# Side-chain edits in a minibinder designed against thymidylate kinase

The target was thymidylate kinase from Psychrobacter sp.

Target sequence: MSLGKFVSFEGTEGVGKTTAINGLCERLQAQGIEYVRTREPGGSPFAEQLRELLLDTRTQINDDTELLLMFAARSDHLAQVIMPALSAGKWVICDRFIDSTVAYQGYGRGFGNADMLHKIEALIAGFVPRLPDITLWLDLPVAEGMQRAGKRSVADRFEQQQLDFFDRVYQGFEAQQQAQPQRIQRIDAQGEVEQVADRIWQSVSQQL

Starting binder sequence: DIDERIAGMSDAELRRLELRAAFGDDDDEDLSDDDAEFYAAFRERYGEDEFGLPALYRFAYDLARRARQ

This is the structural model for those sequences.
């Protein structure tokens, strides 16, 4: 019995991750490969409750607490969903994982400061016993995602504003890819749905 | 009023917009009635049905950040 493969998808909003995941899942099904589709933060019943707490506009917590809640959700998600599926020989297709935490909490919230990045690294080492076999980083600027949806005037206002938090997030994904180029594959998210699906499959099929 | 609500957002609300832009669902059913009303009005003014909620959260964040200058 072969063990399953763990695949994560990363990228900012508007990049088309849902469509890309759909495309990969369709090709896995065509190959007769069983898979579980999941997401973070969330994926297990308890982790989904933590996601709701994290996203509730009334939640008032500091950066360390936010980080710890992300890892609490991840720990339960790994134990309840990801690891069992992989052990059963199923693939896991996960919308966001540790690289989102580095990008958003490390670079976005933490400005790339060594202290926050050290905390994230320590939590990964201590509480994340399984990393993705491949991570697909969908690369598309946020302003371009808005134009893709046909909102030119919204996209224009978006481009005219100072992009500080989300610019740092993009830099975080880039830094992760440069540090782990074998695991993290940059996927050009421009073009037709099938072209993006082909690029993804080219990367994923090399791991079969 | 959308403008007054945006201008009055707290630091905590802005931090939640950042996370909702990053991790929120396009059609999150768990929105409170107040949030649902706000983003429906926001969508009518600035976006259409084909924009997901994360893009609207990002735009609201940018507007609120500017209002604090």
């Amino acid at each position: 019995m072969s063990l399953g493969k763990f695949v994560s998808f990363e990228g900012t909003e508007g990049v088309g991750k849902t469509t890309a995941i759909n495309g990969l899942c369709e090709r896995l099904q065509a190959q007769g490969i069983e898979y579980v589709r999941t997401r973070e933060p969330g994926g297990s019943p308890f982790a989904e409750q933590l996601r709701e707490l994290l996203l509730d506009t009334r939640t008032q917590i500091n950066d360390d607490t936010e980080l710890l809640l992300m890892f609490a959700a991840r720990s339960d998600h790994l134990a309840q969903v990801i690891m069992p599926a992989l052990s059963a020989g199923k693939w896991v297709i996960c919308d966001r994982f540790i690289d989102s935490t580095v990008a958003y909490q490390g670079y976005g919230r933490g400005f790339g400061n060594a202290d926050m990045l050290h905390k994230i690294e320590a939590l990964i080492a201590g509480f994340v016993p399984r990393l993705p076999d491949i991570t697909l980083w969908l690369d598309l600027p946020v302003a371009e995602g808005m134009q893709r949806a046909g909102k030119r005037s919204v996209a224009d206002r978006f481009e005219q504003q100072q992009l500080d938090f989300f610019d740092r997030v993009y830099q975080g994904f880039e830094a992760q890819q440069q540090a782990q180029p074998q695991r993290i594959q940059r996927i050009d998210a421009q073009g037709e749905v099938e072209q993006v699906a082909d690029r993804i499959w080219q990367s994923v099929s090399q791991q079969l | 009023d959308i403008d007054e609500r945006i201008a009055g957002m707290s630091d905590a609300e802005l931090r939640r917009l950042e996370l909702r832009a990053a991790f929120g669902d396009d059609d999150d059913e768990d929105l409170s009635d107040d949030d649902a009303e706000f983003y429906a009005a926001f969508r009518e003014r600035y976006g259409e049905d084909e924009f997901g909620l994360p893009a609207l959260y990002r735009f609201a964040y940018d507007l609120a950040r500017r209002a604090r200058q």

All structures and effects on binding were computed predictions, not measurements.

## 1. Variant D62E

Introduced into the starting design, the first incumbent, D62E produced no net change in predicted binding. In binder helix 4, D62 had rested against target F158, whereas the longer glutamate found no stable partner. Binder R65 also lost its salt bridge to target D164, suggesting that these contacts contributed little. The edit was not retained.

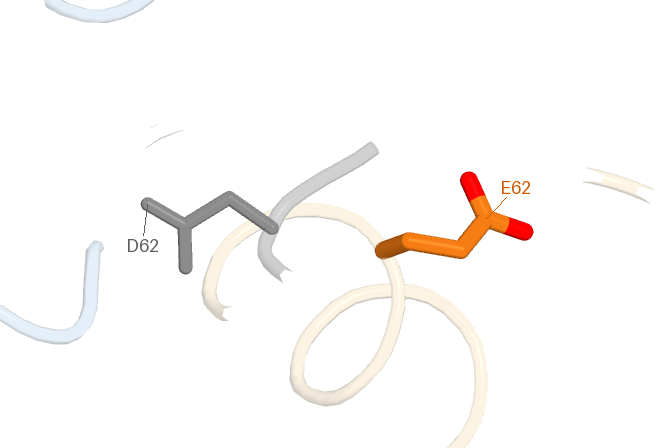
Close-up of D62E with the old binder laid onto the new pose, the old side chain gray and the new one orange; target residues, otherwise blue, are too distant to be drawn. In every panel, a dashed line is a polar contact in that particular model; the text counts only contacts that most of the models share.

## 2. Variant E50A

Carrying E50A, the binder was predicted to attach about as firmly as the incumbent. This binder loop glutamate had only grazed target A149, and alanine made no lasting contact, so there was probably little to lose. The incumbent stood.

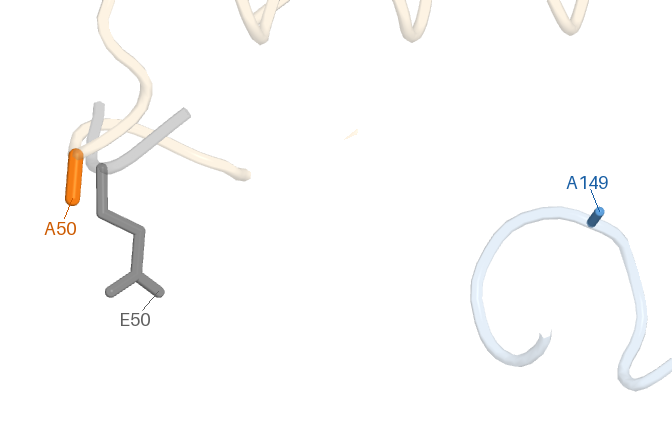
Close-up of E50A with target A149.

## 3. Variant A22Y

A22Y made the modelled binder adhere better to the target, and the variant became the incumbent. In binder helix 2, alanine had touched target Y104 and formed a backbone hydrogen bond to target R96. Tyrosine kept both contacts and also packed against target M70, R96 and S100. The ring probably filled space that a methyl group had left empty, outweighing the loss of the salt bridge between binder R16 and target E66.

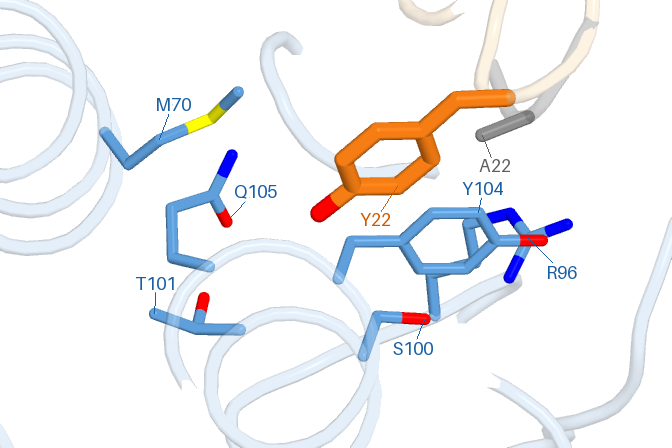
Close-up of A22Y with target M70, R96, S100 and Y104.

## 4. Variant R20H, Y22M

With R20H and Y22M in helix 2, predicted engagement of the target was worse than with the incumbent. Binder H20 leaned on target L55 where arginine had hydrogen-bonded to its backbone. Binder M22 retained the contact with target Y104 but not the packing against M70, R96 and S100. A flexible thioether may have filled the site less well than a rigid ring, although the edits were not separated. Neither was kept.

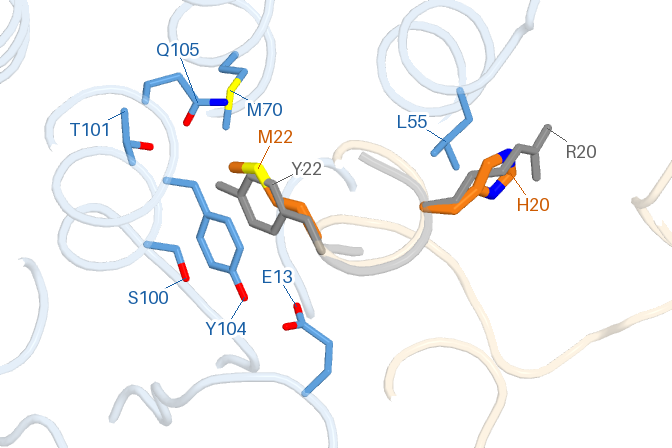
Close-up of Y22M and R20H with target L55, M70, S100 and Y104.

## 5. Variant D25W, R58Q, L63M

Predicted binding of the D25W, R58Q, L63M variant was severely impaired, and it was discarded. In the incumbent, binder loop residue D25 had formed salt bridges with target R39 and R51. In helix 4, binder R58 had paired with target E13 and touched F166, while binder L63 lay against target F158. The variant could not be placed reliably, so its contacts were unknown. Removal of complementary charges was a plausible cause, but no single edit could be blamed.

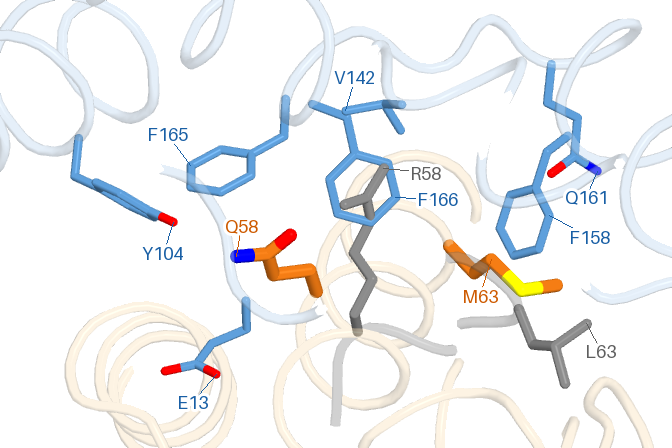
Close-up of R58Q and L63M with target E13, F158, F165 and F166.

## 6. Variant E18A

For E18A, the computed change in binding was a large decrease. Binder E18, in helix 2, had lain against target R109 and F165 and formed a salt bridge with the arginine. The alanine variant had no dependable pose. Glutamate therefore appeared to anchor the helix, probably through both its charge and its aliphatic stem, and it stayed in the incumbent.

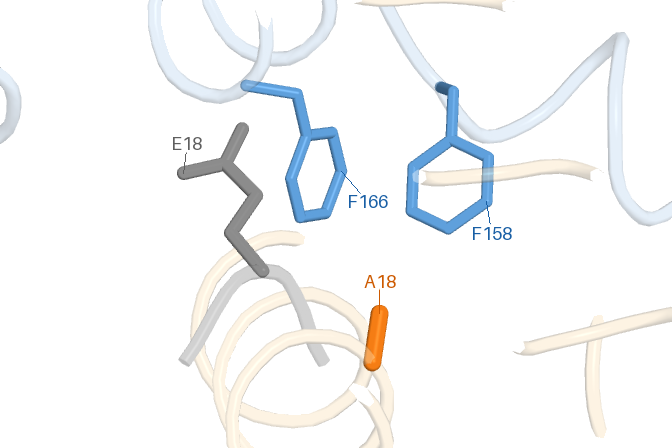
Close-up of E18A with target F158 and F166, the old binder laid onto the new pose.

## 7. Variant L19F, D30F

Introduced into the incumbent, L19F and D30F produced a gain in predicted binding, and both were carried forward. In helix 2, binder L19 had packed only against target E66. Phenylalanine also reached target L54, L55, M70 and Y104, a largely hydrophobic group suited to a broad ring, and made a backbone hydrogen bond to Y104. In the binder loop, F30 met target E52 where aspartate had lacked a stable partner. The pose shifted, and binder R16 regained its salt bridge to target E66. This comparison alone could not apportion the gain.

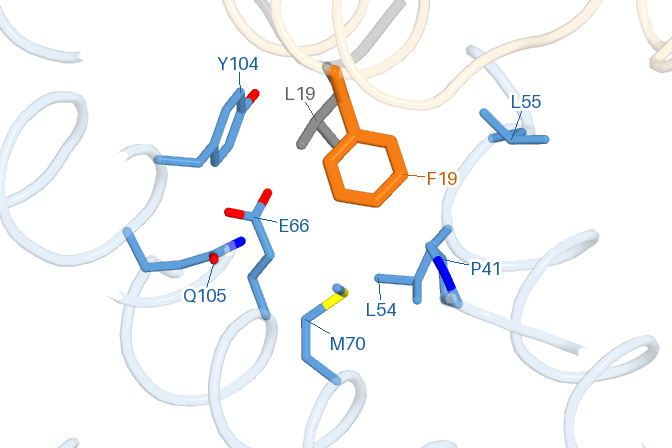
Close-up of L19F with target L54, L55, E66, M70 and Y104.

## 8. Variant F19L, Y22L, F51A

Carrying F19L, Y22L and F51A, the binder was expected to attach less firmly, and the incumbent stood. Binder L19 again reached only target E66. Binder L22 lost the tyrosine's side-chain hydrogen bonds to target R96 and S100 and settled against Y104, F165 and F166. Binder loop position 51 had no persistent contact before or after. The loss of the helix 2 rings was thus the likelier cause, though neither edit was isolated here.

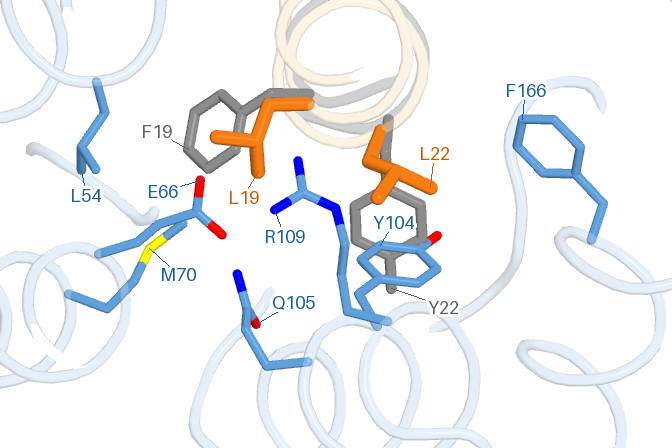
Close-up of Y22L and F19L with target E66, M70, Y104 and F166.

## 9. Variant D27S

D27S left the modelled binder about as adherent as the incumbent and was not adopted. Binder loop residue D27 had formed a salt bridge with target R39, whereas serine held no stable contact. Binder D28 also lost its bridge to target R51. New packing of binder F59 and D62 against target F158 may have compensated.

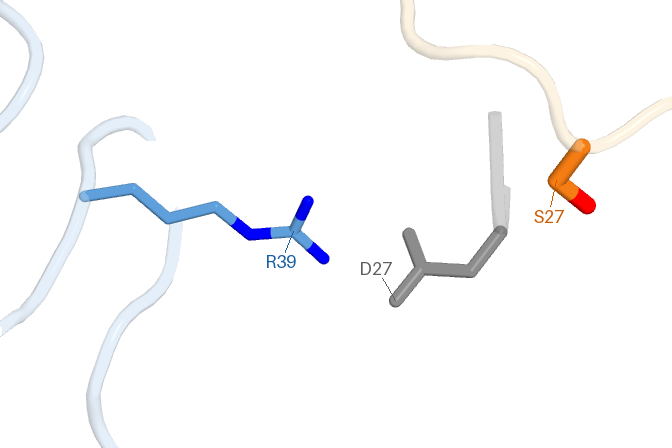
Close-up of D27S with target R39.

## 10. Variant G24N

With G24N in place, predicted engagement of the target roughly matched the incumbent's. This binder loop glycine had only brushed target R51 and L55, and asparagine packed against L55. However, binder D28 lost its own contact with that leucine and binder D27 its bridge to target R39. Contacts seemed merely to have been traded, and the edit was not kept.

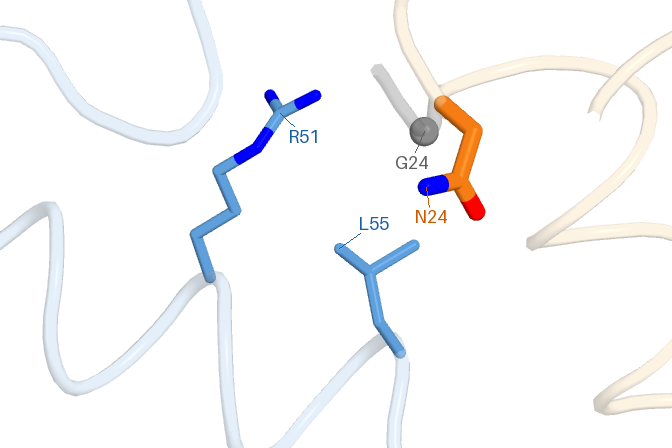
Close-up of G24N with target R51 and L55.

## 11. Variant R15D

Predicted binding of the R15D variant was improved, making it the incumbent. In helix 2, binder R15 had formed a salt bridge with target D63 but sat close to the positive target R109. Aspartate reversed the arrangement, pairing with R109 while lying near D63, and preserved the backbone hydrogen bond to R109. Complementing the target arginine apparently mattered more than complementing the aspartate.

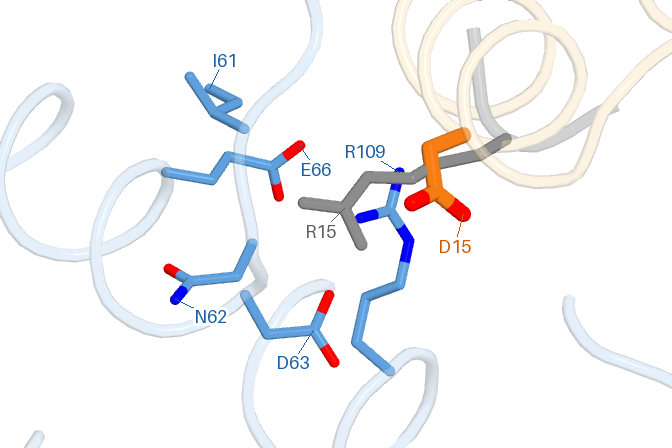
Close-up of R15D with target D63, E66 and R109.

## 12. Variant F23Y, D27S, E48G

For F23Y, D27S and E48G together, the computed change in binding was an increase, and all three entered the incumbent. In helix 2, binder Y23 preserved the ring's packing against target P41, M70, R96 and Y104, lost that against S100, and added a hydrogen bond to Q105. In the loops, binder S27 hydrogen-bonded to target R39, which aspartate had only skimmed in the preceding incumbent, and position 48 remained without a stable contact. Since D27S alone had been neutral in an earlier background, the tyrosine hydroxyl was a plausible but unproven source of the gain.

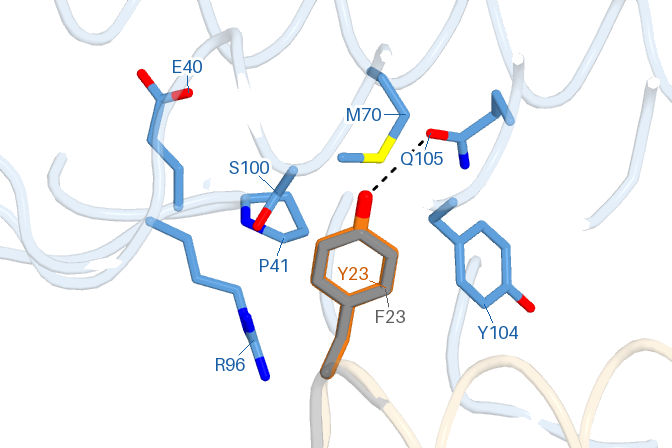
Close-up of F23Y with target P41, M70, R96, Y104 and Q105.

## 13. Variant L17H, A21L, R58L

Introduced into the incumbent, L17H, A21L and R58L produced a large loss in predicted binding and were discarded. In helix 2, binder H17 packed against target T57, which leucine had scarcely reached, while position 21 remained marginal. In helix 4, binder L58 touched target F165 as well as the arginine's partner, F166. These local contacts did not explain the loss. The pose shifted, however, and binder E18, F19 and Y22 lost packing against target R109, Y104 and T12, respectively, suggesting a poorer fit of helix 2.

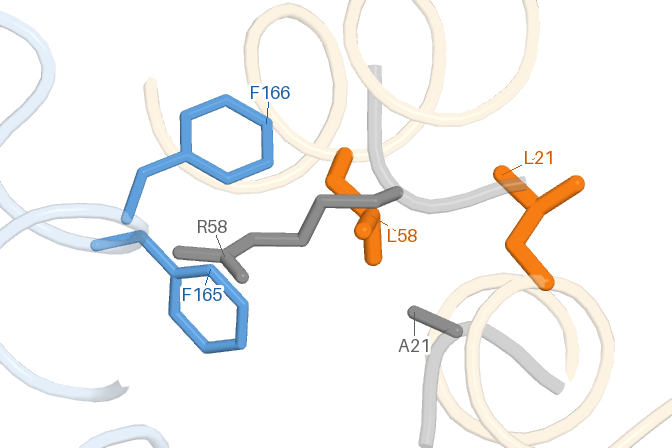
Close-up of R58L and A21L with target F165 and F166, the old binder laid onto the new pose.

## 14. Variant D15R

Carrying D15R, the binder was predicted to attach less firmly. The restored arginine regained the salt bridge to target D63 but again placed a positive charge beside target R109, against which binder E18 no longer packed. This reversal supported the charge preference inferred from variant 11, and D15 was retained.

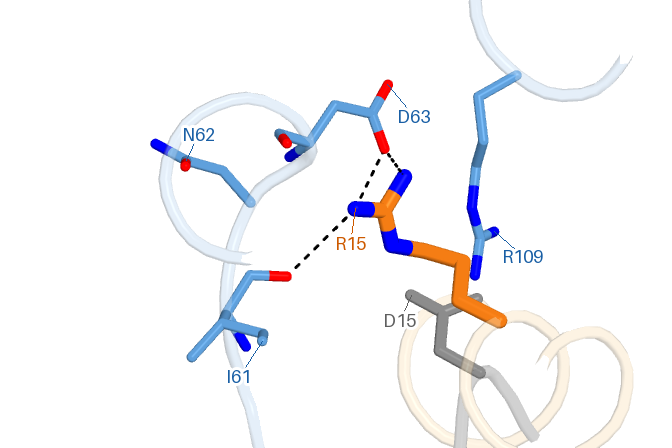
Close-up of D15R with target D63 and R109.

## 15. Variant F19A

F19A made the modelled binder far less adherent and was rejected. Binder F19 had nestled among target P41, L54, L55, E66, M70 and Y104. Alanine kept only the backbone hydrogen bond to Y104. Removing the ring probably left a hydrophobic cavity for which a main-chain contact could not compensate.

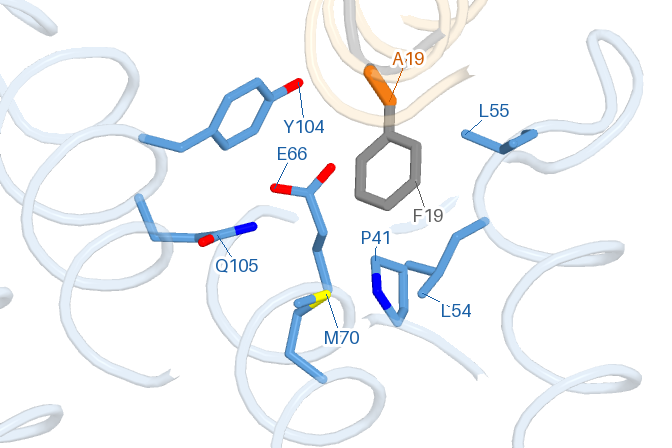
Close-up of F19A with target P41, L54, L55, E66, M70 and Y104.

## 16. Variant R16H

With R16H in place, predicted engagement of the target was worse than with the incumbent, which stood. In helix 2, binder R16 had extended along target D56, T57, T59 and I61, hydrogen-bonded to the L54 backbone and paired with E66. Histidine touched only target T57 and the T59 backbone, and the pose shifted. Shorter and mostly uncharged, it probably could not replace the arginine's reach or its salt bridge.

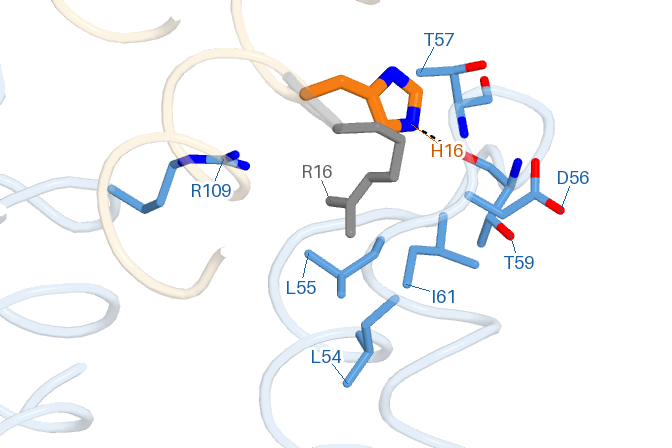
Close-up of R16H with target L54, D56, T57, T59 and I61.

## 17. Variant F19L

Predicted binding of the F19L variant was severely impaired, and the edit was not kept. Binder L19 still contacted target L54, L55, E66 and Y104 but, unlike phenylalanine, fell short of P41 and M70. Together with F19A, this suggested that hydrophobicity alone was insufficient and that the pocket needed the ring's size and shape.

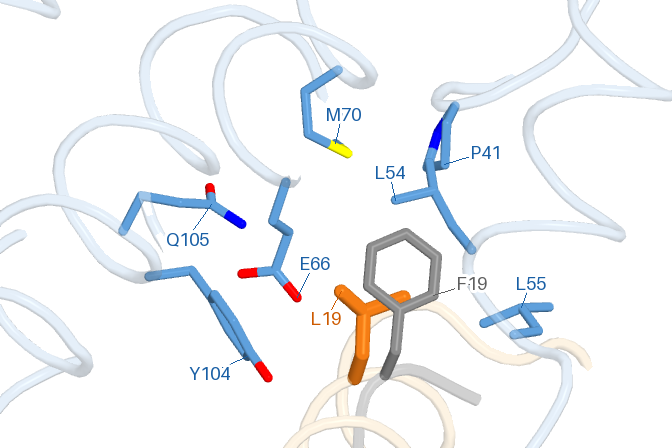
Close-up of F19L with target P41, L54, L55, E66, M70 and Y104.

## Final design and target preferences

The best design was variant 12, predicted to bind far better than the start and modelled with a confident interface. It carried R15D, L19F, A22Y, F23Y, D27S, D30F and E48G.

Final binder sequence: DIDERIAGMSDAELDRLEFRAYYGDDSDEFLSDDDAEFYAAFRERYGGDEFGLPALYRFAYDLARRARQ

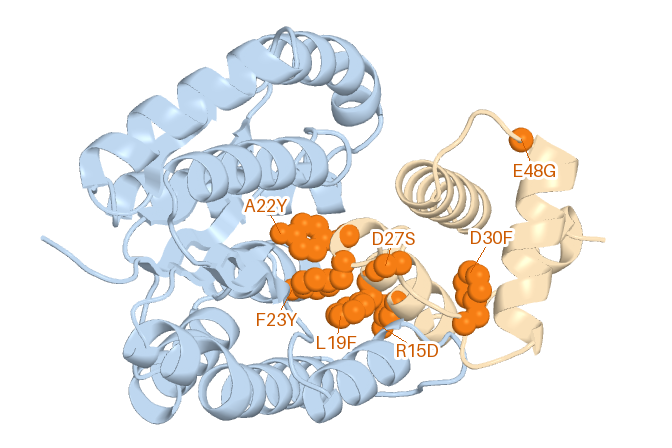
The whole final complex, with the target pale blue, the binder pale orange and side chains that differ from the start shown as orange spheres.

The predictions favored an interface carried by binder helix 2, with aromatic side chains at its center. Binder position 19 called for phenylalanine, reaching target P41 and M70 as well as L54 and L55. Position 22 favored tyrosine, which combined packing with hydrogen bonds to target R96 and S100. Tyrosine also suited position 23, beside target Q105, although it was tested only alongside other edits.

Around these rings, the predictions favored acidic side chains at binder positions 15 and 18, facing target R109, and arginine at position 16, reaching target E66. Acidic binder loop residues D25 and D28 complemented the target's R39 and R51 patch, and binder R58 rested on target F166, but their individual contributions were not established. Single edits at binder positions 24, 27, 50 and 62 made little predicted difference.

The changes to avoid, by the same predictions, were a smaller side chain at binder position 19, removal of the glutamate at 18, a positive charge at 15 and histidine at 16. Combinations that replaced binder Y22 or R58 were also disfavored.